The target is a bacterial DUF4177 domain-containing protein.

Target sequence: MGANAMQLLEECIERLRKDRLTEAHLRDLGSVIMTDNAKQQHLLYLQTATTAVTSEVIGMLMVKDGAVSDGPFDYADWPYKTVLDAINEGWRVIRFPVQLPVGHTQDTHITCEFILEKWE

Starting nanobody, numbered sequentially along the chain: QVQLVESGGGSVQAGGSLRLSCAASGSSISFYNMGWYRQAPGKQRELVAAIYTDGSTYYADFVKGRFTISRDNAKNTVYLQMNSLKPEDTAVYYCKARLSFEHRIPGQNDYWGQGTQVTVSS

Backbone model:
């Protein structure tokens, strides 16, 4: 149950205690609950040069609305320039990149990958 | 690791058509999202159209309905069909390859052609 639904539930309880709860209040709560149940998971894959969340994003892949897509063709149109930018826009990191052995960190063919999620 | 050579530019009267080609070598275009940019004198380079490895496309608002991007992986070539050309379409047109997500690396992921001139006269 989302924070908005919990807030409305607490308001309904307060109104009940004061004998002021109405059918409309319960219908509003039910509507919010149904909206929360309709939320969809979105995934965002971000590739970076280093394991730091401030590292420049060099690749992106979005999983949203049943579709998988690369980011906009023009880099200037990408929505997030760092993983931190995405976090600040409500994405939650669900996988952090793994630190590689020293020999692998000298190989420029290896990228770091974060996986983030958002429910909307 | 991919080299891009554009061709098909030239002079044409307003209302005419041109087909630009971008021949790739050194790597398969199946690994790349491909796009066309243009740069008019005194203006910044701007994205015209793109075609992704899954076949989906993008068109800038100023060219929708007049231009069509396509790819032929067997010929390792990308095309821009330009119809109903206007004098404001006069520019150098550049082909760009950008490695798709599953093939990106920390190094170079973007490759440019040298450009081909398109001139549309009134």
């Amino acid at each position: 149950m989302g924070a908005n639904a919990m807030q409305l539930l607490e308001e309904c309880i307060e109104r009940l205690r004061k004998d002021r709860l109405t059918e409309a209040h319960l219908r509003d709560l039910g509507s919010v609950i149904m909206t929360d149940n309709a939320k969809q998971q979105h995934l965002l894959y971000l590739q970076t040069a280093t394991t730091a969340v401030t590292s420049e994003v060099i690749g992106m892949l979005m999983v949203k609305d049943g579709a998988v897509s690369d980011g906009p063709f023009d880099y200037a149109d990408w929505p997030y320039k760092t993983v931190l930018d995405a976090i600040n826009e409500g994405w939650r990191v669900i996988r952090f990149p793994v630190q590689l052995p020293v020999g692998h960190t000298q190989d420029t063919h290896i990228t770091c990958e974060f996986i983030l999620e958002k429910w909307e | 690791q991919v080299q891009l050579v554009e061709s098909g530019g030239g002079s044409v009267q307003a209302g005419g058509s041109l087909r630009l080609s971008c021949a790739a070598s050194g790597s398969s275009i199946s690994f790349y999202n491909m796009g066309w940019y243009r740069q008019a004198p005194g203006k910044q380079r701007e994205l015209v159209a793109a075609i992704y490895t899954d076949g989906s496309t993008y068109y800038a608002d100023f060219v929708k309905g007049r231009f069509t991007i396509s790819r032929d992986n067997a010929k390792n070539t990308v095309y821009l069909q330009m119809n109903s050309l206007k004098p404001e379409d006069t520019a150098v047109y550049y082909c760009k390859a950008r490695l798709s997500f599953e093939h990106r690396i920390p190094g170079q992921n973007d490759y440019w052609g040298q450009g081909t001139q398109v001139t549309v006269s009134s």

All structures and binding outcomes here are computational predictions, and none has been measured.

## G35R and Y52F

The starting nanobody is our first reference. Its G35, in CDR1, grazes target F73, while its Y52, in CDR2, rests against target D70 and F73 and hydrogen-bonds to the backbone of G71 and F73. Should we worry that G35R with Y52F might wreck binding?

Yes, binding is predicted to worsen sharply, and no reliable pose emerges. Arginine may crowd target F73, and phenylalanine lacks tyrosine's hydrogen-bonding hydroxyl, so either swap could be responsible.

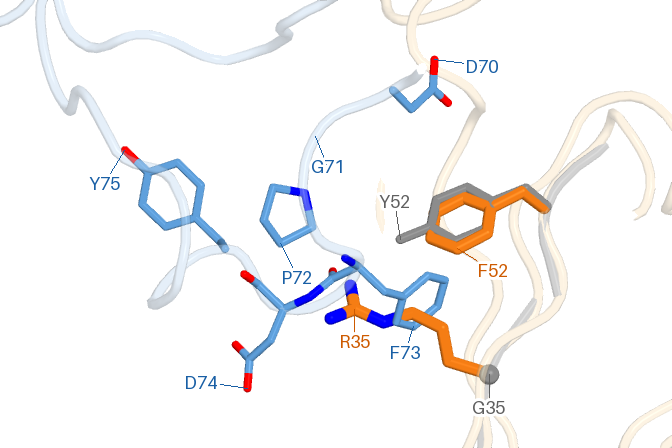
G35R and Y52F laid onto the reference pose near target D70, G71 and F73, with old side chains gray, new ones orange and target residues blue. The close-ups each come from a single predicted structure, whose polar contacts are dashed; only those that persist from model to model count as bonds in the text.

## A50T and F101L

Binder A50, in CDR2, touches target F73. In CDR3, F101 lies against target Y45, Q47, G59, M60 and L61, and its backbone hydrogen-bonds to Q47. Is A50T with F101L an improvement or a regression?

A large predicted regression. T50 still meets target F73, but L101 loses target Y45 and the bond to Q47, and binder Y52 loses its hydrogen bonds too. Leucine may fill this site less well than an aromatic ring, though threonine could also disturb the fit.

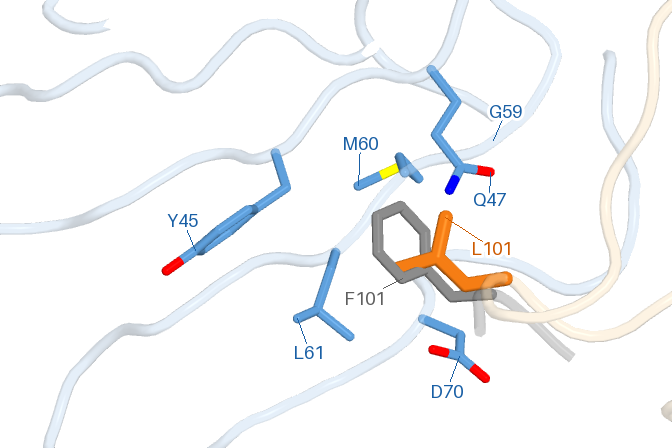
F101L beside target Y45, Q47 and G59 to L61.

## P106S and Q108E

In CDR3, P106 sits against target loop residues H109, I110 and T111, while binder Q108 has no lasting contact. Is P106S with Q108E deleterious to binding?

No, it is predicted to be neutral, and the reference stays. S106 contacts target A49 instead, and binder R104 picks up target Q47, perhaps offsetting the lost proline contacts.

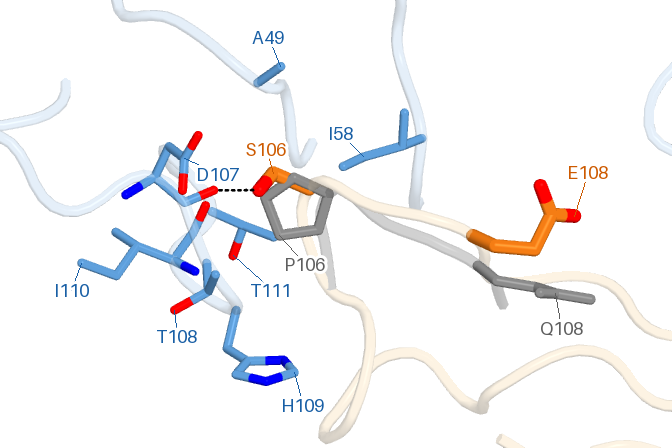
P106S and Q108E with target A49 and H109 to T111.

## R98Y and R104F

R98, in CDR3, leans on target F73 and Y75 and hydrogen-bonds to the F73 backbone. Binder R104 touches target G59. Is R98Y with R104F likely to be harmful?

Yes, the prediction is weaker binding. Y98 contacts target F73 and W78 without the hydrogen bond, and F104 meets target Q47 and I58. The new rings may be poor compensation for arginine's long, polar reach.

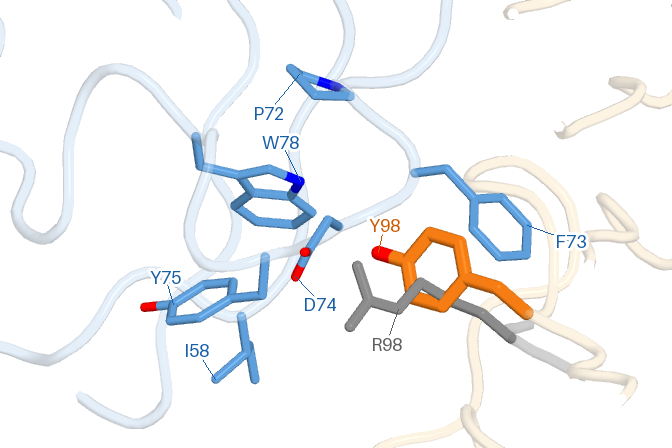
R98Y near target F73, Y75 and W78.

## K96Y and P106S

K96, at the base of CDR3, contacts target F73, and binder P106 lies along target H109 to T111. Could K96Y with P106S give the binder a tighter hold?

No, the modelled hold is looser. Y96 still touches target F73, while S106 only brushes the target around H109 and I58. Since P106S was tolerated in another pairing, suspicion falls on the bulky tyrosine, though it is not tested alone.

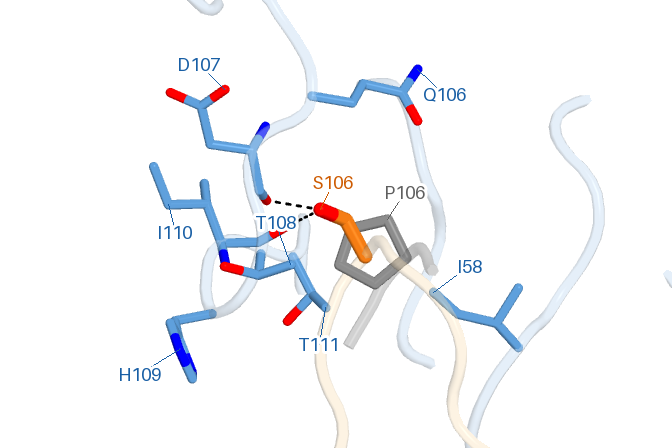
P106S beside target I58 and Q106 to T111.

## F101V and R104K

Binder F101 spans target Y45, Q47 and G59 to L61, and binder R104 also touches G59. After F101V and R104K, does the nanobody bind more or less avidly?

Far less avidly, the prediction says. V101 keeps only L61 from that target patch, and its backbone bonds to D70 instead of Q47. K104 makes just glancing contact, and binder Y52 slips off target D70. Valine is probably too short to cover these strands.

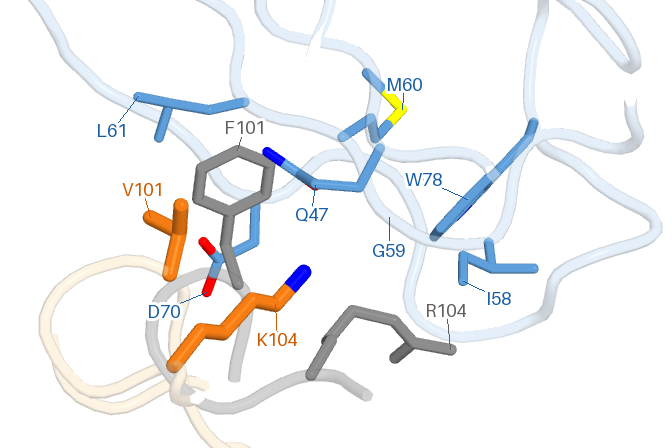
F101V and R104K near target Q47, G59 to L61 and D70.

## S28D and F101Y

S28, in CDR1, has no regular contact with the target, while binder F101 covers the target strands around Y45 and L61. Is there reason to fear for binding with S28D and F101Y?

No, binding is predicted to improve, and this variant becomes the reference. Y101 keeps the ring's contacts and adds a hydrogen bond to target E113, plus one from its backbone to target D70. Binder R98 also gains a bond to the target G71 backbone. D28 stays clear of the interface, so tyrosine is the likelier contributor, although the swaps are not separated.

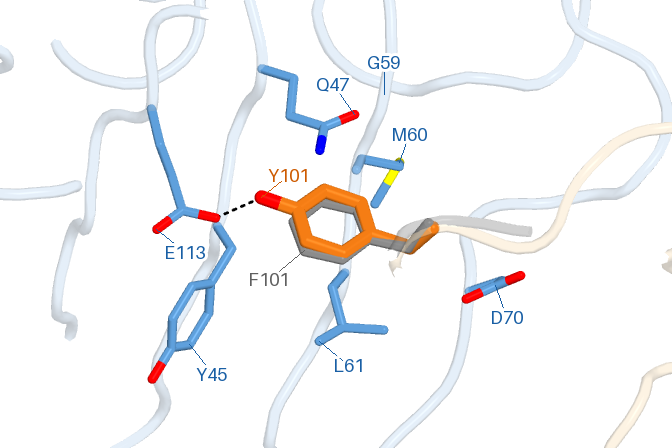
F101Y with target Y45, Q47, L61, D70 and E113.

## G35E and Y101F

Binder G35 lightly touches target F73, and binder Y101 covers the strands while bonding to target E113. Is G35E with Y101F a step forward or back?

A long step back in predicted binding, with no dependable pose. Phenylalanine fitted position 101 in the starting design, which points toward G35E. Glutamate would put both bulk and charge beside the hydrophobic ring of target F73.

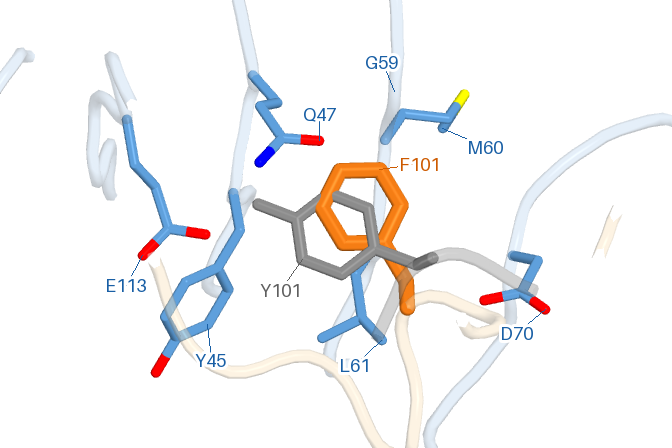
Y101F near target Y45, Q47, L61 and E113.

## N33I and R98W

N33, in CDR1, hydrogen-bonds to target D70 and touches F73. Binder R98 bonds to the target backbone from G71 to F73 and rests on F73 and Y75. Is N33I with R98W detrimental?

Yes, severely so in the prediction, which cannot place the binder with confidence. Both swaps put largely hydrophobic side chains where polar ones held the target loop, probably sacrificing those hydrogen bonds.

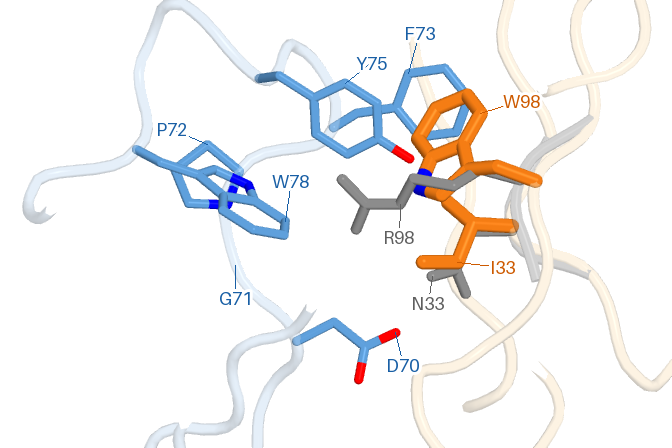
N33I and R98W laid onto the reference pose beside target D70 to F73 and Y75.

## G35W and I105L

Binder G35 skims target F73, and I105, in CDR3, just reaches target H109 and T111. Is G35W with I105L likely to hurt?

Yes, binding is expected to be much weaker, and the pose is uncertain. Exchanging isoleucine for leucine is modest, so the simplest reading is that tryptophan has no room beside target F73.

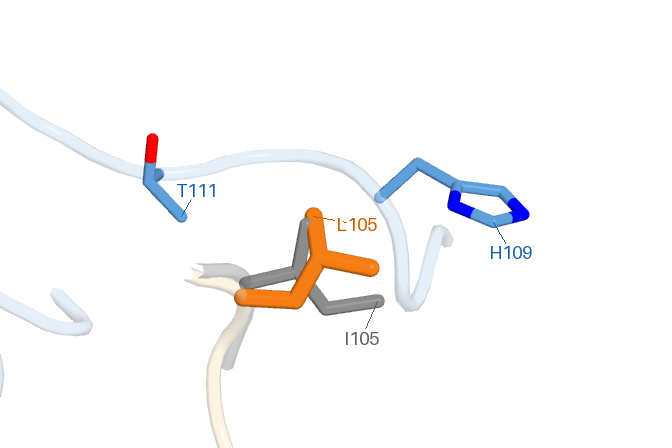
I105L next to target H109 and T111.

## A50F and Y101M

Binder A50 sits against target F73, while binder Y101 lies on the strands and bonds to target E113. Could A50F with Y101M tighten the grip?

No, the computed grip is far looser, with no convincing pose to inspect. Phenylalanine may take up space that target F73 needs, and methionine gives up both the ring and the hydroxyl.

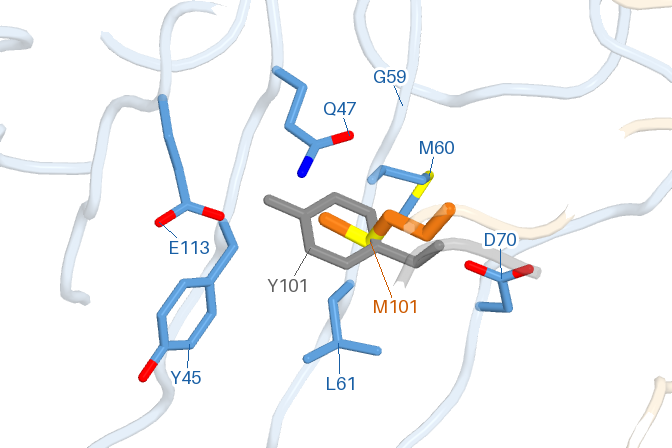
Y101M with target Y45, Q47, L61 and E113.

## Y101F and P106S

Binder Y101 reaches across the strands to target E113, and binder P106 rests on target H109 and T111. With Y101F and P106S, is binding stronger or weaker?

Stronger, by prediction, and this variant becomes the reference, carrying S28D along. F101 loses the bond to target E113 but retains its other contacts, and S106 forms a backbone-to-backbone hydrogen bond with target H109. Serine has the backbone NH and flexibility that proline lacks, which may allow this pairing. Earlier P106S variants showed no such bond, so any benefit seems to depend on context.

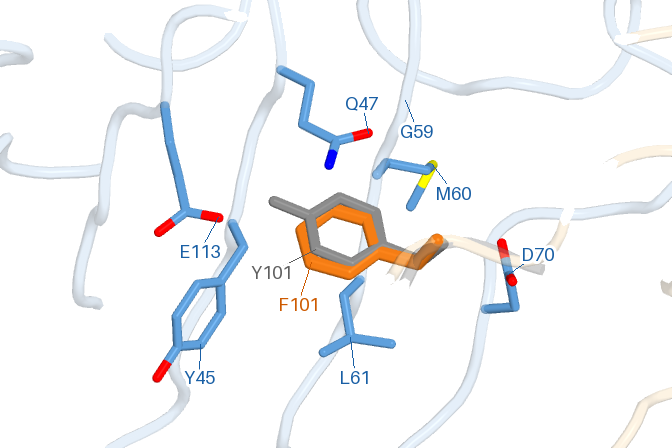
Y101F beside target Y45, Q47, D70 and E113.

## G35A and Y52D

Binder G35 is at the edge of target F73, and binder Y52 touches target D70 while bonding to the G71 and F73 backbone. Should G35A with Y52D worry us?

Yes, predicted binding falls steeply. A35 presses against target F73, but D52 has no stable contact. Binder R98 loses its salt bridge to target D70 and its bond to G71, and new contacts, such as binder Y37 bonding to target D74, apparently do not compensate. Aspartate is short and may be repelled by target D70, though alanine could share the blame.

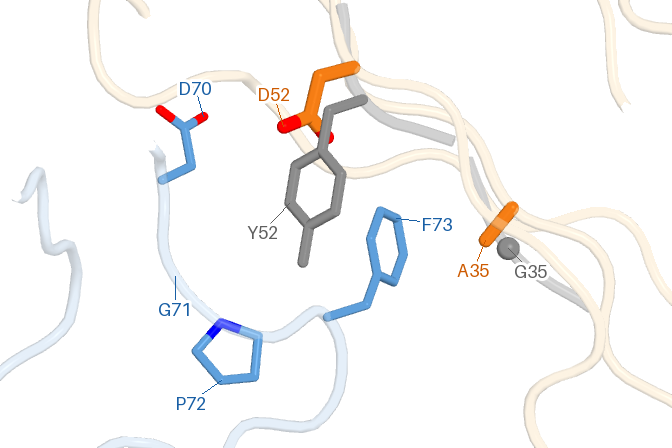
G35A and Y52D near target D70 to F73.

## D54Q and S100D

D54, in CDR2, grazes target V68, and S100, in CDR3, grazes target D70. Does D54Q with S100D improve on the reference or fall behind it?

It falls behind in predicted binding. Q54 brushes target V68, S69 and D70, and D100 remains in faint contact with target D70. These marginal contacts do not explain the loss.

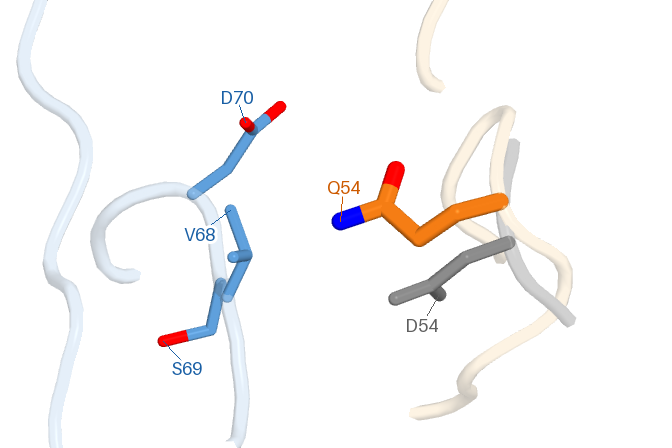
D54Q beside target V68, S69 and D70.

## D54Y and F101L

Binder D54 hardly meets target V68, whereas binder F101 covers the strands and bonds through its backbone to target Q47 and D70. Does D54Y with F101L damage binding?

Yes, the predicted damage is large. Y54 gains contact with target S69 and a bond to the D70 backbone, but L101 loses target Y45 and its own backbone bonds. Binder Y52 also lets go of target G71. The echo of the earlier leucine variant suggests that position 101 needs a ring.

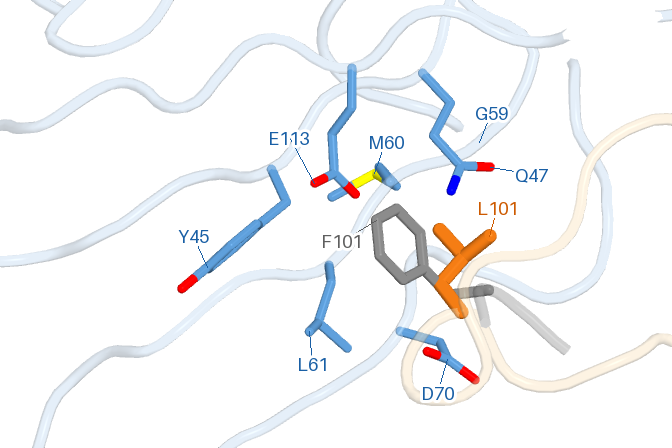
F101L with target Y45, Q47, L61 and D70.

## G35K and R104H

Binder G35 just touches target F73. R104, in CDR3, now lies against target I58 and Y75, hydrogen-bonding to Y75 and the I58 backbone. Is G35K with R104H likely to do harm?

Yes, much poorer binding is predicted, without a trustworthy pose. Lysine probably crowds target F73, and histidine may be too short to reproduce arginine's bonds.

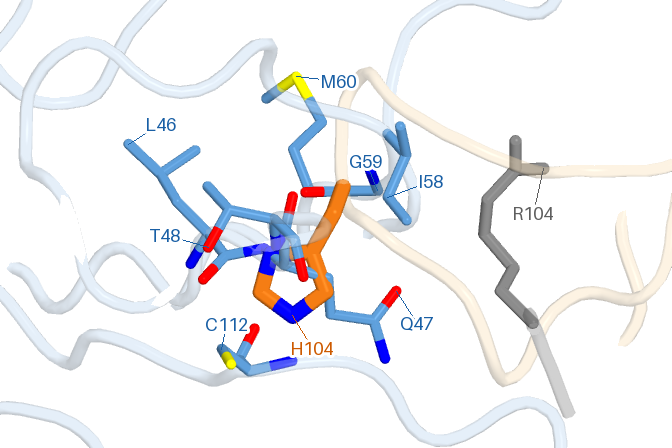
R104H laid onto the reference pose near target Q47, I58 and G59.

## S100D and F101Y

Binder S100 makes faint contact with target D70, and its neighbor F101 rests on target Y45, Q47 and G59 to L61. Could S100D with F101Y give a firmer hold?

Yes, the predicted hold is firmer, and this variant becomes the reference. Y101 restores the hydrogen bond to target E113 and preserves the ring's contacts, while D100 still only skims target D70. The restored bond is a plausible cause, though a contribution from S100D cannot be excluded.

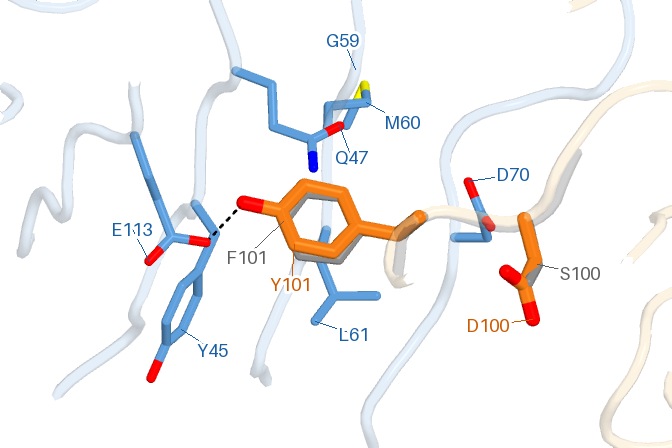
S100D and F101Y near target Y45, Q47, D70 and E113.

## Y52L and N109Y

Binder Y52 leans on target D70 and bonds to the G71 and F73 backbone. N109, in CDR3, brushes target Y75. After Y52L and N109Y, does the nanobody bind more or less avidly?

Much less avidly, according to the prediction, and no clear pose emerges. Leucine cannot make tyrosine's side-chain hydrogen bonds, and the added ring at binder position 109 might crowd target Y75.

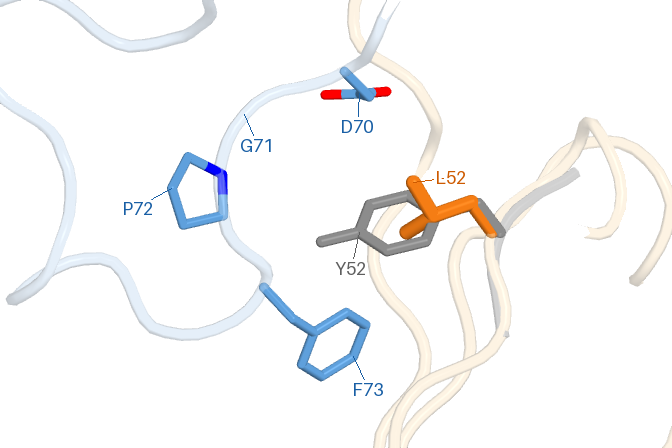
Y52L laid onto the reference pose beside target D70 to F73.

## What this target wants

The best design carries S28D, S100D, F101Y and P106S. It is predicted to bind far better than the starting nanobody, with a confidently modelled interface.

Final sequence: QVQLVESGGGSVQAGGSLRLSCAASGSDISFYNMGWYRQAPGKQRELVAAIYTDGSTYYADFVKGRFTISRDNAKNTVYLQMNSLKPEDTAVYYCKARLDYEHRISGQNDYWGQGTQVTVSS

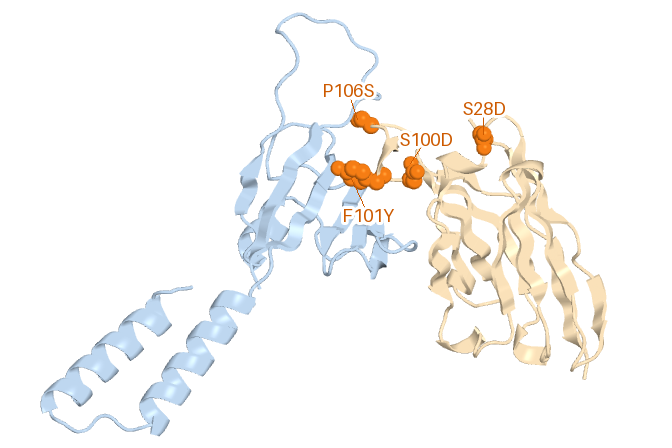
The final complex, with the target pale blue, the binder pale orange and side chains that differ from the start as orange spheres.

The predictions favor a close-fitting pocket for target F73, lined by binder N33, Y37, L47, A50, K96 and R98. Keeping G35 and A50 small looks safest: every variant enlarging either fares far worse, although each includes another swap. Around the pocket, the target loop from D70 to F73 calls for polar partners, supplied by hydrogen bonds from binder N33, Y52 and R98 and a salt bridge from R98 to target D70.

On the target strands, the predictions favor an aromatic ring at binder position 101. Phenylalanine fits, and tyrosine also reaches target E113. Further along CDR3, R104 holds target I58 and Y75, binder D110 bonds to that same Y75, and binder I105 and S106 meet target H109, with serine offering a backbone bond in some settings. The aspartates at binder positions 28 and 100 are carried along without evidence that they help on their own.

The swaps to avoid, going by these predictions, are those that add bulk around target F73, remove the hydrogen bonds of binder Y52 or R98, or replace the ring at position 101 with leucine, valine or methionine.